Target, lactoylglutathione lyase from Eubacteriales (possibly one domain of it): MKFCWCTLTVNKFEESISFYQDIIGLPIVRRLEPQAGVKIVFLGDGETNIELIYNETVKEVNIGQNISLGFEVESVSDKILFLERKGVEVESGPYRPNPHVKFINIMDPNGLKIQLIEKFTGSAGEDMREAF
Starting binder, a 93-residue minibinder: GKSVTLNIEGDAPFLKPVLEAYLKKNAGVSSFEEFIAKDPIYGPYQWFSKEELRLLVEFYYKNKDKNDEDYLEAIKFLNEVDADWIKIIFKPQ

Computed backbone of the complex, before any changes:
């Protein structure tokens, strides 16, 4: 069994594509229009994709507050600087829940919480010289 | 590695200036209470390596008075603690 994709039904279709492509860094791998008024894009070159679905007949989307998607990054500190340059707000964090994980939260255009997660092997810490 | 758990108010009040400034800079909050309110699961505490805490203390005091009592107590603690990892609880007990 493989977790092959997560599906988001969205109203802000182009803005959502730009977010997952430009902010998260996922390439578009498939586009289709299965019927009039429905657009689908798959993003990601890894094991699991993001599927974005636009349906013109759906007037409201409420993703809710009790789900989040996690994406691994090489450095949370570098990603914070990148997000600042792109005008994307860090919603909360950084958090260090254990010695092996550091993460921040951001929001996608639809109100979906996104975790940007750095993982550590062993006890290696980050450079704290920029902490102040 | 060994670890220790400390409550900021009861066990390590000398680290409060450093950690408040750290959270203000890195999380955009003005207090431990605000940090906890943003995430009641992960906000009540943070893990630091001893070396990370030492760097935070030294950088916070880089251009400050190193005769400060909180600085001296923080350095004493870091020199004496027999742990590689320190869990600091921000939530009051």
């Amino acid at each position: 069994m493989k977790f092959c994709w997560c599906t988001l039904t969205v109203n802000k279709f182009e803005e959502s594509i730009s977010f997952y492509q430009d902010i998260i860094g996922l390439p578009i791998v498939r586009r289709l229009e299965p019927q009039a008024g429905v657009k689908i894009v798959f993003l990601g070159d890894g094991e699991t994709n993001i599927e974005l679905i636009y349906n013109e007949t759906v007037k409201e989307v409420n993703i809710g507050q009790n789900i989040s998607l996690g994406f691994e990054v090489e450095s949370v500190s570098d990603k914070i600087l990148f997000l600042e340059r792109k005008g994307v707000e860090v919603e909360s964090g950084p958090y260090r829940p254990n010695p092996h994980v550091k993460f921040i939260n951001i929001m996608d255009p639809n109100g979906l919480k996104i975790q940007l997660i750095e993982k550590f092997t062993g006890s290696a810490g980050e450079d704290m010289r920029e902490a102040f | 590695g060994k670890s220790v758990t400390l409550n900021i108010e009861g066990d390590a009040p000398f680290l409060k200036p450093v950690l408040e400034a750290y959270l203000k800079k890195n999380a955009g909050v003005s207090s431990f209470e605000e940090f906890i309110a943003k995430d009641p699961i992960y906000g009540p505490y943070q893990w630091f390596s001893k070396e990370e805490l030492r760097l935070l203390v030294e950088f916070y005091y880089k251009n400050k008075d190193k005769n400060d009592e909180d600085y001296l107590e923080a350095i004493k603690f870091l020199n004496e603690v027999d742990a590689d990892w320190i869990k600091i609880i921000f939530k009051p007990q």

Lactoylglutathione lyase belongs to the glyoxalase system, which detoxifies methylglyoxal. The structures and binding outcomes described here all come from computation; none has been measured.

The site has two main parts. One is the target's segment from Glu91 to Pro99, with Arg96 near its middle; the other is its C-terminal stretch from Ala124 to Phe132, which mixes acidic residues (Glu126, Asp127, Glu130) with the greasy Met128, Ala131 and Phe132. In the starting model, the binder's Trp47 lies against target residues Arg96 to Pro99 and hydrogen-bonds with the backbone there, while binder residues Phe35, Asp39 and Tyr42 contact target Tyr95. Binder helices 1 and 3 cover the C-terminal stretch, chiefly through Tyr22, Lys25, Leu55, Leu56 and Phe59. Binder Glu52, on helix 3, forms a salt bridge with target Arg96.

Each round modifies the best design so far, called the parent.

Round 1

The substitution is K25Y, on helix 1. Against the parent, it is predicted to leave the binder essentially unchanged, and the parent is kept. Lys25 rests on target Phe132; Tyr25 makes no steady contact, and neighboring Asn26 loses its hydrogen bond to the backbone of Ala131. The lysine's contact probably contributes little in this design.

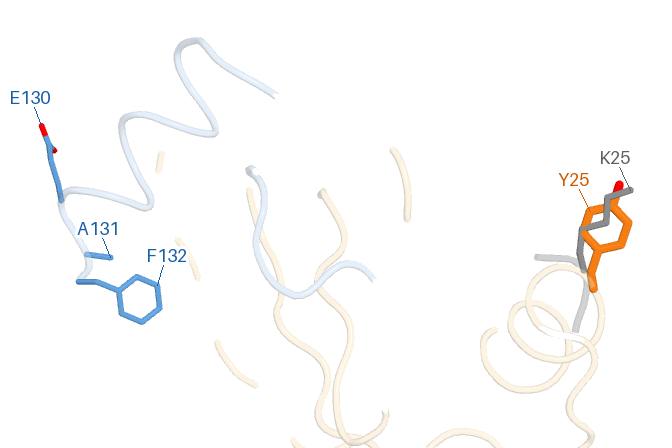
Close-up of K25Y, with the old side chain in gray, the new one in orange and target residues Glu130, Ala131 and Phe132 in blue. Here and below, any dashes link polar atoms that lie close in one sampled model; the discussion ignores those that don't recur across predictions.

Round 2

The substitution is L56S, on helix 3. The variant's affinity for the target is estimated to be close to that of the parent, which stays in place. Leu56 packs against target Met128 and Phe132, whereas the small, polar Ser56 reaches neither steadily. Contacts from binder Tyr22, Asn26 and Glu52 also drop away. Losing this much without a predicted penalty is not something the contacts explain.

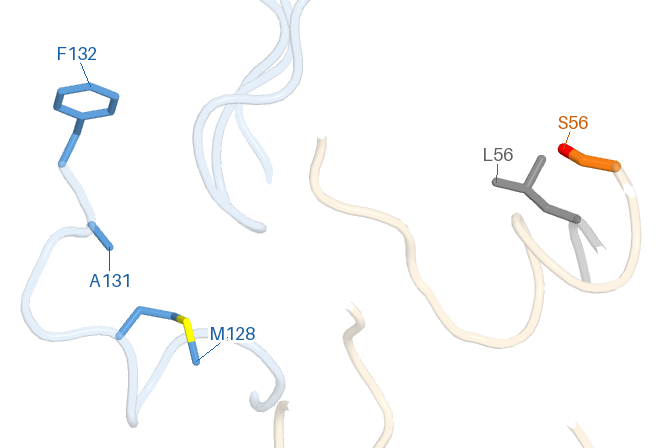
Close-up of L56S, with target residues Met128, Ala131 and Phe132.

Round 3

Two substitutions come together: F35Y on helix 2 and E52F on helix 3. The pair appears to improve binding to the target in the model, and the double variant becomes the parent. Tyr35 keeps Phe35's contact with target Tyr95 and adds a hydrogen bond to the backbone of Pro94. Phe52 gives up Glu52's salt bridge with Arg96 but packs on Arg96, Glu126 and Glu130. Removing a negative charge from an acidic neighborhood may help, though this round cannot divide the gain between the two changes.

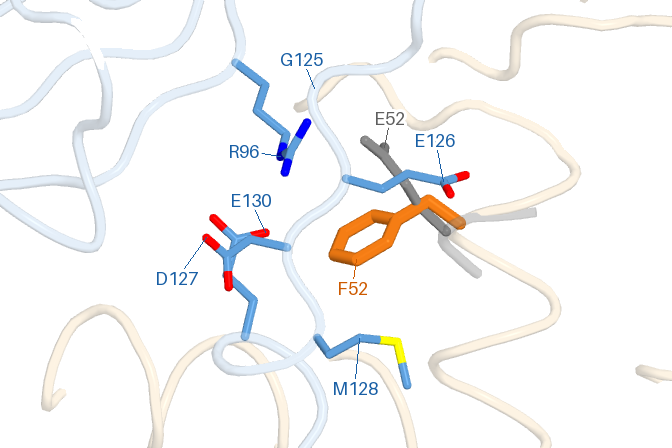
Close-up of E52F, with target residues Arg96, Gly125, Glu126, Asp127, Met128 and Glu130.

Round 4

The substitution is L55F, on helix 3. Against the parent, it is predicted to leave a poorer binder, and it is not carried forward. Leu55 and Phe55 touch the same target residues, Met128 and Ala131. The losses lie nearby: binder Lys25 no longer packs on Glu130 or Ala131, and Phe52 leaves Arg96. The bulkier ring may disturb its neighbors.

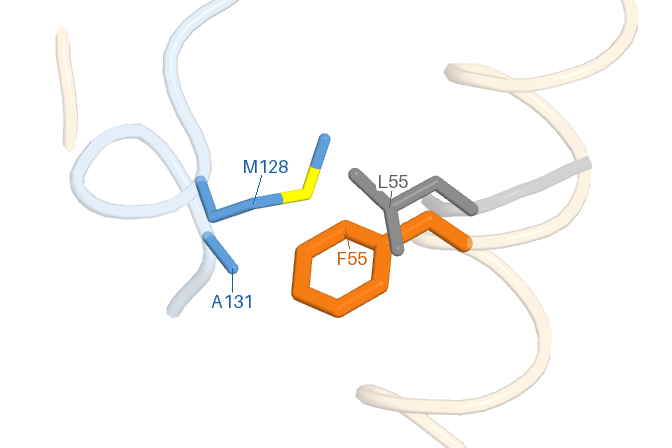
Close-up of L55F, with target residues Met128 and Ala131.

Round 5

The substitution is Y22N, on helix 1. The variant's affinity for the target is estimated to be lower than that of the parent, which is retained. Tyr22 hydrogen-bonds to target Arg96; Asn22 instead hydrogen-bonds to the backbone of Glu130. Binder Lys25 loses its packing on Glu130 and Ala131, and Gln46 its packing on Tyr95. One polar contact replaces another, so the loss of the large aromatic side chain is the likelier cause.

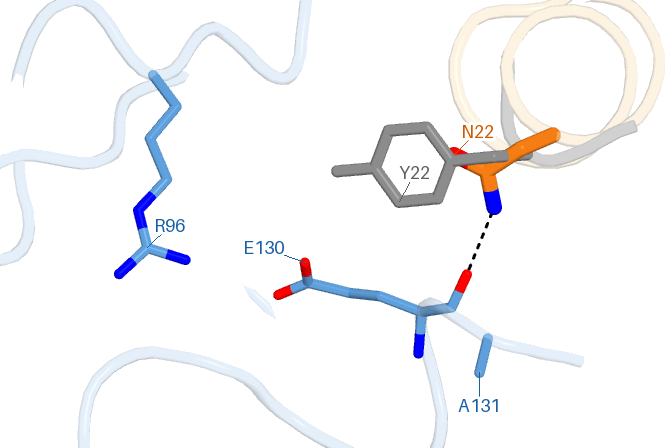
Close-up of Y22N, with target residues Arg96, Glu130 and Ala131.

Round 6

A27S on helix 1 is combined with F52E on helix 3. Together they appear to impair binding to the target severely, by prediction, and the parent stands. Ala27 makes only slight contact with target Gly93 and Pro94, while Ser27 gains a hydrogen bond to the backbone of Gly93. Glu52 recovers the salt bridge with Arg96 but sits close to Glu126, which carries the same charge. That repulsion, along with the lost aromatic surface, may outweigh the salt bridge, although the two changes are not separated.

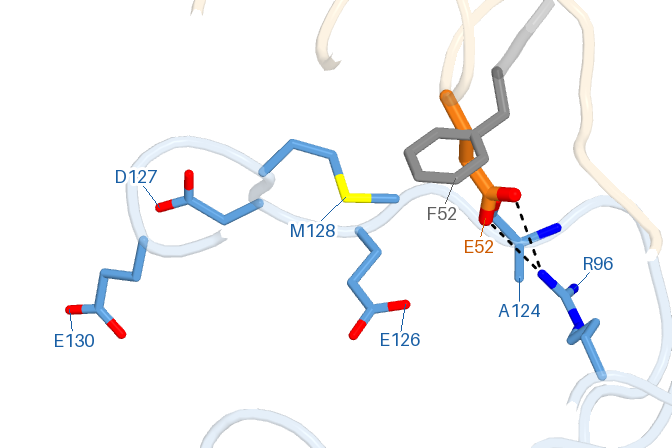
Close-up of F52E, with target residues Arg96, Ala124, Glu126, Asp127, Met128 and Glu130.

Round 7

The substitution is F59R, on helix 3. Against the parent, it is predicted to leave a better binder, and it becomes the new parent. Phe59 packs on target Met128, Ala131 and Phe132. Arg59 keeps only the Phe132 contact but adds a hydrogen bond to that residue's backbone. Binder Tyr22 also shifts its hydrogen bond from Arg96 to Glu130. A positive charge plausibly suits this acidic end of the target.

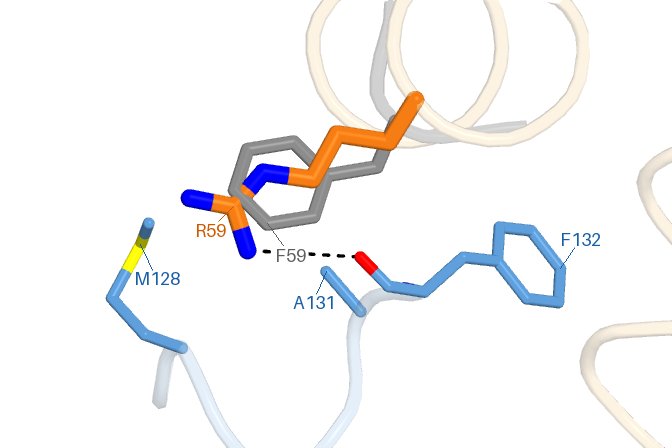
Close-up of F59R, with target residues Met128, Ala131 and Phe132.

Round 8

The substitution is Y22F, on helix 1. The variant's affinity for the target is estimated to be close to that of the parent, which is kept. Tyr22 packs on target Glu130 and hydrogen-bonds to it; Phe22 has no hydroxyl and only grazes Glu130 and Phe132. In the model, that hydrogen bond seems to carry little weight.

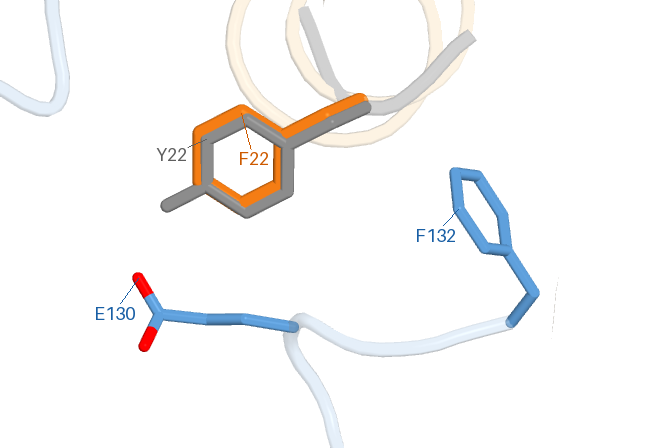
Close-up of Y22F, with target residues Glu130 and Phe132.

Round 9

Two helix 3 substitutions are made at once: F52E and R59V. The pair appears to impair binding to the target heavily, as modelled, and is dropped. Glu52 again pairs with Arg96 while lying against the like-charged Glu126. Val59 still touches Phe132 but cannot make Arg59's hydrogen bond to its backbone. Both changes make the binder more negative beside an acidic stretch, a plausible shared cause; their separate shares are unknown.

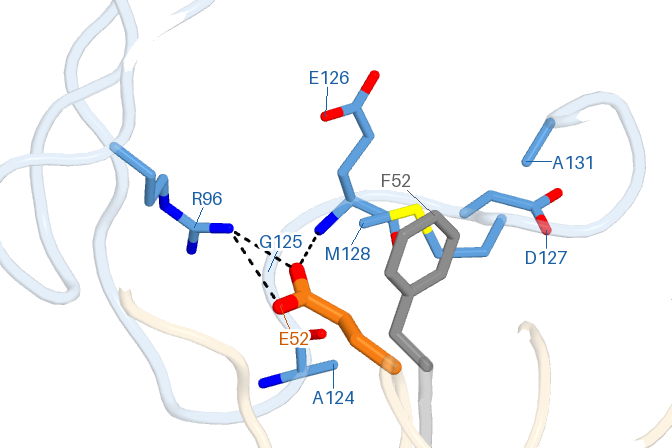
Close-up of F52E, with target residues Arg96, Ala124, Gly125, Glu126, Asp127, Met128 and Ala131.

Round 10

Y22K on helix 1 is paired with R59H on helix 3. Against the parent, the two are predicted to leave a poorer binder, and neither is adopted. Lys22 hardly meets target Glu130, despite its opposite charge. His59 still packs on Phe132 but loses the hydrogen bond to its backbone. Either loss could contribute, and the round does not tell them apart.

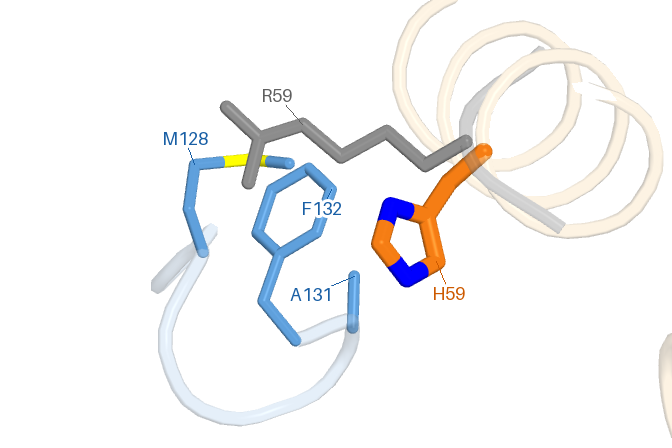
Close-up of R59H, with target residues Met128, Ala131 and Phe132.

Round 11

Two neighboring helix 1 substitutions are tested together: K25R and N26R. The variant's affinity for the target is estimated to be lower than that of the parent, which remains. Lys25 packs on target Glu130, Ala131 and Phe132, but Arg25 keeps only Phe132. Arg26 still packs on Pro94 and Glu130, without Asn26's hydrogen bond to the backbone of Glu130. Added positive charge alone evidently does not secure a predicted gain; side-chain size may matter here too.

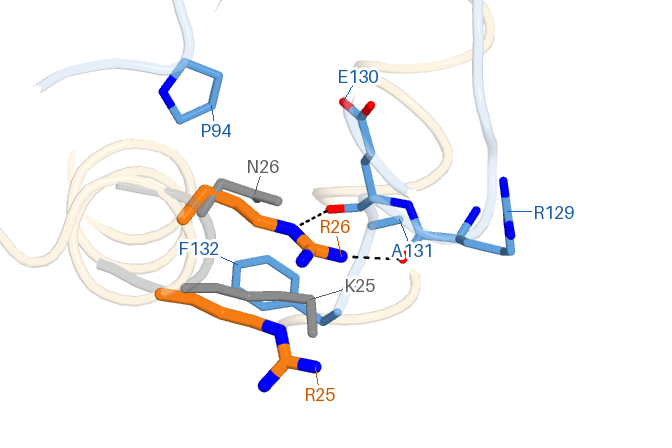
Close-up of N26R and K25R, with target residues Pro94, Arg129, Glu130, Ala131 and Phe132.

Round 12

The substitution is Y35I, on helix 2. It appears to impair binding to the target, by prediction, and the parent is unchanged. Ile35 still packs on target Tyr95 but cannot make Tyr35's hydrogen bond to the backbone of Pro94. Losing both the hydroxyl and the aromatic ring is a reasonable explanation.

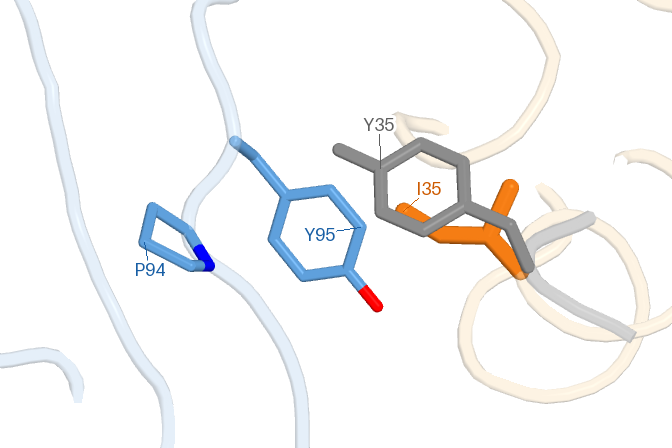
Close-up of Y35I, with target residues Pro94 and Tyr95.

Round 13

F52Y and L56M, both on helix 3, are introduced together. Against the parent, they are predicted to leave a poorer binder, and they are set aside. Tyr52 packs on target Glu126 and Ala131 and gains hydrogen bonds to the backbone of Asp127 and Ala131. Met56 only skims Ala131 and Phe132, where Leu56 packs firmly. Arg59's hydrogen bond moves from the backbone of Phe132 to that of Met128. The new polar contacts evidently do not compensate in the prediction, but the contacts do not show which change is responsible.

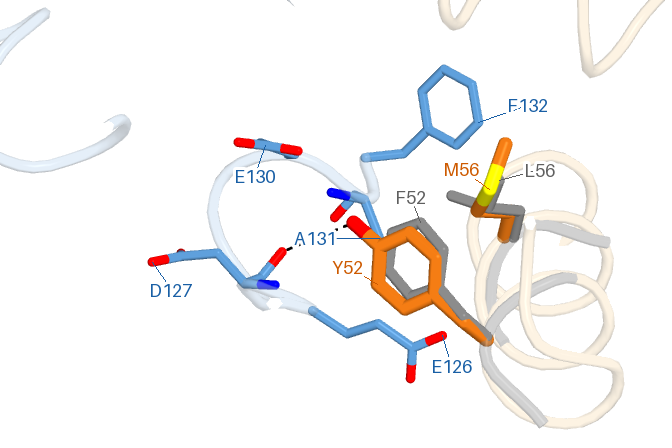
Close-up of F52Y and L56M, with target residues Glu126, Asp127, Glu130, Ala131 and Phe132.

Round 14

The substitution is Y22H, on helix 1. The variant's affinity for the target is estimated to be lower than that of the parent, which is retained. His22 scarcely touches target Glu130, and binder Lys25 trades its packing on Glu130 and Ala131 for a hydrogen bond to the backbone of Phe132. Histidine is aromatic but smaller and more polar than tyrosine or phenylalanine, which may be why it fits less well.

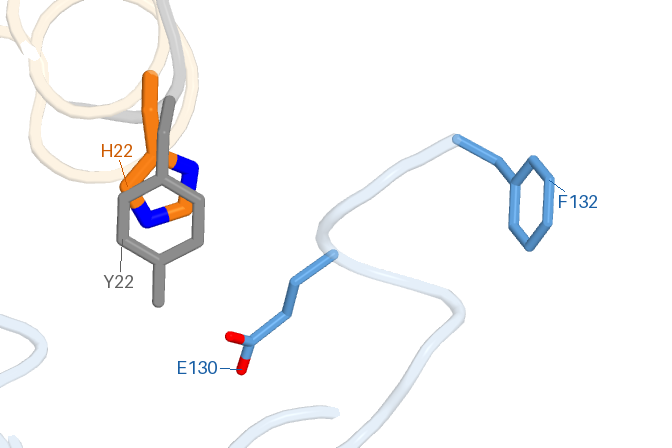
Close-up of Y22H, with target residues Glu130 and Phe132.

Round 15

The substitution is Q46Y, on strand 2. It appears to improve binding to the target, according to the model, and becomes the new parent. Gln46 packs on target Arg96 and hydrogen-bonds to the backbone of Pro94. Tyr46 gives up that hydrogen bond but packs on both Tyr95 and Arg96. A flat aromatic ring is well suited to lie against another ring and an arginine side chain.

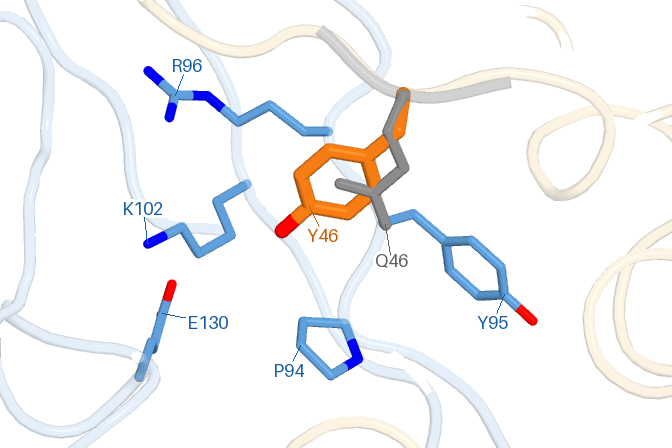
Close-up of Q46Y, with target residues Pro94, Tyr95, Arg96, Lys102 and Glu130.

Round 16

The substitution is R59Y, on helix 3. Against the parent, it is predicted to leave a poorer binder, and Arg59 is kept. Tyr59 packs on target Ala131 and Phe132 but lacks the hydrogen bond to the backbone of Phe132. Binder Ala21, Leu56 and Tyr60 also lose their contacts with Phe132. As with Phe59 earlier, an aromatic side chain here may be a poorer match than a positive one.

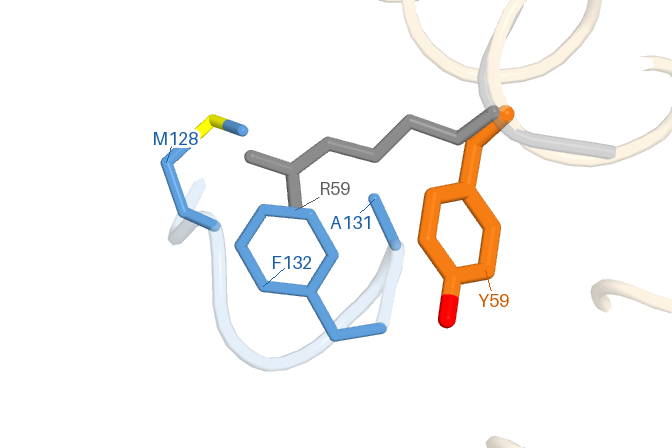
Close-up of R59Y, with target residues Met128, Ala131 and Phe132.

Round 17

The substitution is W47D, on strand 2. The variant's affinity for the target is estimated to be far lower than that of the parent, which stands. Trp47 packs along target Arg96, Pro97, Asn98 and Pro99, and its side chain hydrogen-bonds to the backbone of Pro97. For Asp47 the model gives no reliable placement, so its contacts cannot be described. A small, charged side chain could not replace that broad nonpolar surface.

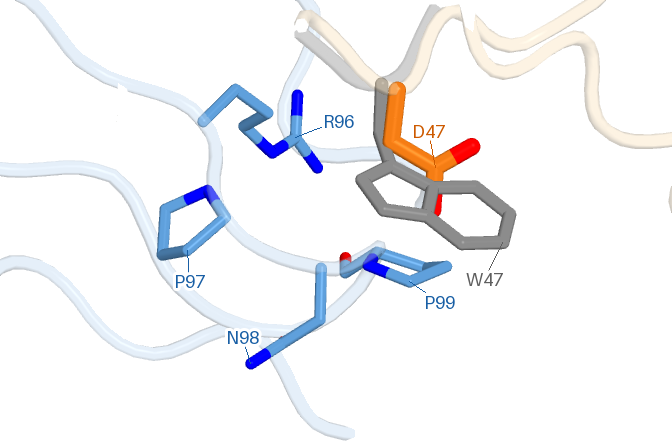
Close-up of W47D, laid onto the earlier design's pose, with target residues Arg96, Pro97, Asn98 and Pro99.

Round 18

The substitution is E51D, on helix 3. It appears to have no real effect on predicted binding to the target, and the parent is kept. Glu51 makes only marginal contact with target Glu126, and Asp51 lies near the same residue. Both are acidic, so little changes chemically.

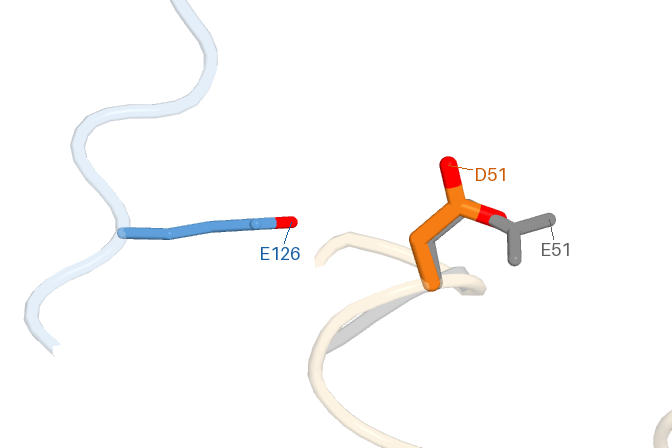
Close-up of E51D, with target residue Glu126.

Round 19

The substitution is K25W, on helix 1. Against the parent, it is predicted to leave a poorer binder, and it is not taken up. Trp25 packs on the same target residues as Lys25: Glu130, Ala131 and Phe132. However, binder Tyr22 loses its contacts with Glu130, and Asn26 its hydrogen bond to that residue's backbone. Swapping a positive charge for a bulky neutral ring beside a glutamate may account for this.

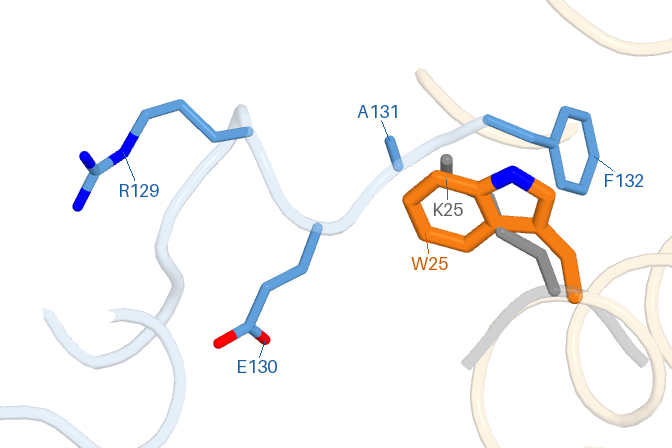
Close-up of K25W, with target residues Arg129, Glu130, Ala131 and Phe132.

Final design

The best design overall is the one from round 15, carrying F35Y, E52F, F59R and Q46Y. It is predicted to bind far better than the starting design.

Final binder: GKSVTLNIEGDAPFLKPVLEAYLKKNAGVSSFEEYIAKDPIYGPYYWFSKEFLRLLVERYYKNKDKNDEDYLEAIKFLNEVDADWIKIIFKPQ

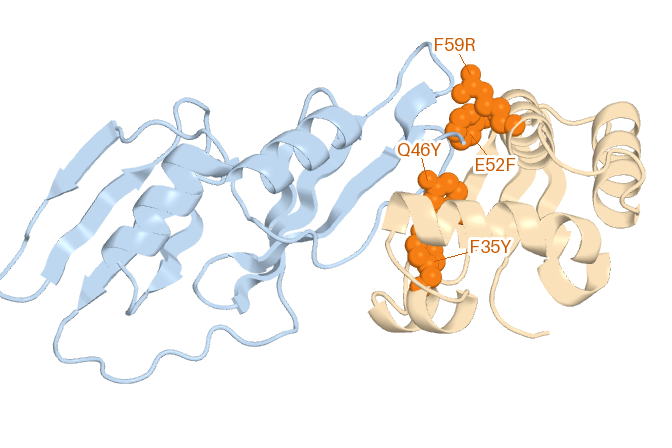
The whole final complex, with the target in pale blue, the binder in pale orange and the side chains that differ from the start as orange spheres.

What this target wants from a binder

The predictions favor an aromatic grip on the target's Pro94 to Pro99 segment. Trp47 is its anchor, and replacing it with aspartate is computed to be very costly. Tyr46 is favored over glutamine beside Tyr95 and Arg96. At position 35, tyrosine is preferred to isoleucine, consistent with a side chain that both packs on Tyr95 and hydrogen-bonds to the backbone of Pro94; its advantage over phenylalanine was only seen alongside E52F.

At the acidic C-terminal stretch, the predictions favor keeping negative charge off position 52. Both returns to glutamate score far worse despite a salt bridge with Arg96, though each came with a second change. Phenylalanine is the best choice seen there; tyrosine was tried only alongside L56M. Position 59 favors arginine over phenylalanine or tyrosine, while valine and histidine fared worse only in pairs.

Position 22 favors a large aromatic side chain: tyrosine and phenylalanine are predicted to be equivalent, asparagine and histidine poorer. Lysine at 25 is preferred to tryptophan in the later design, although tyrosine made no difference in the first. Leucine at 55 is preferred to phenylalanine. Position 56 remains uncertain, since serine was tolerated early and methionine was tested only in a pair. Overall, the predictions advise against trading broad aromatic contact for an isolated polar one, and against adding bulk where helices 1 and 3 already fit closely.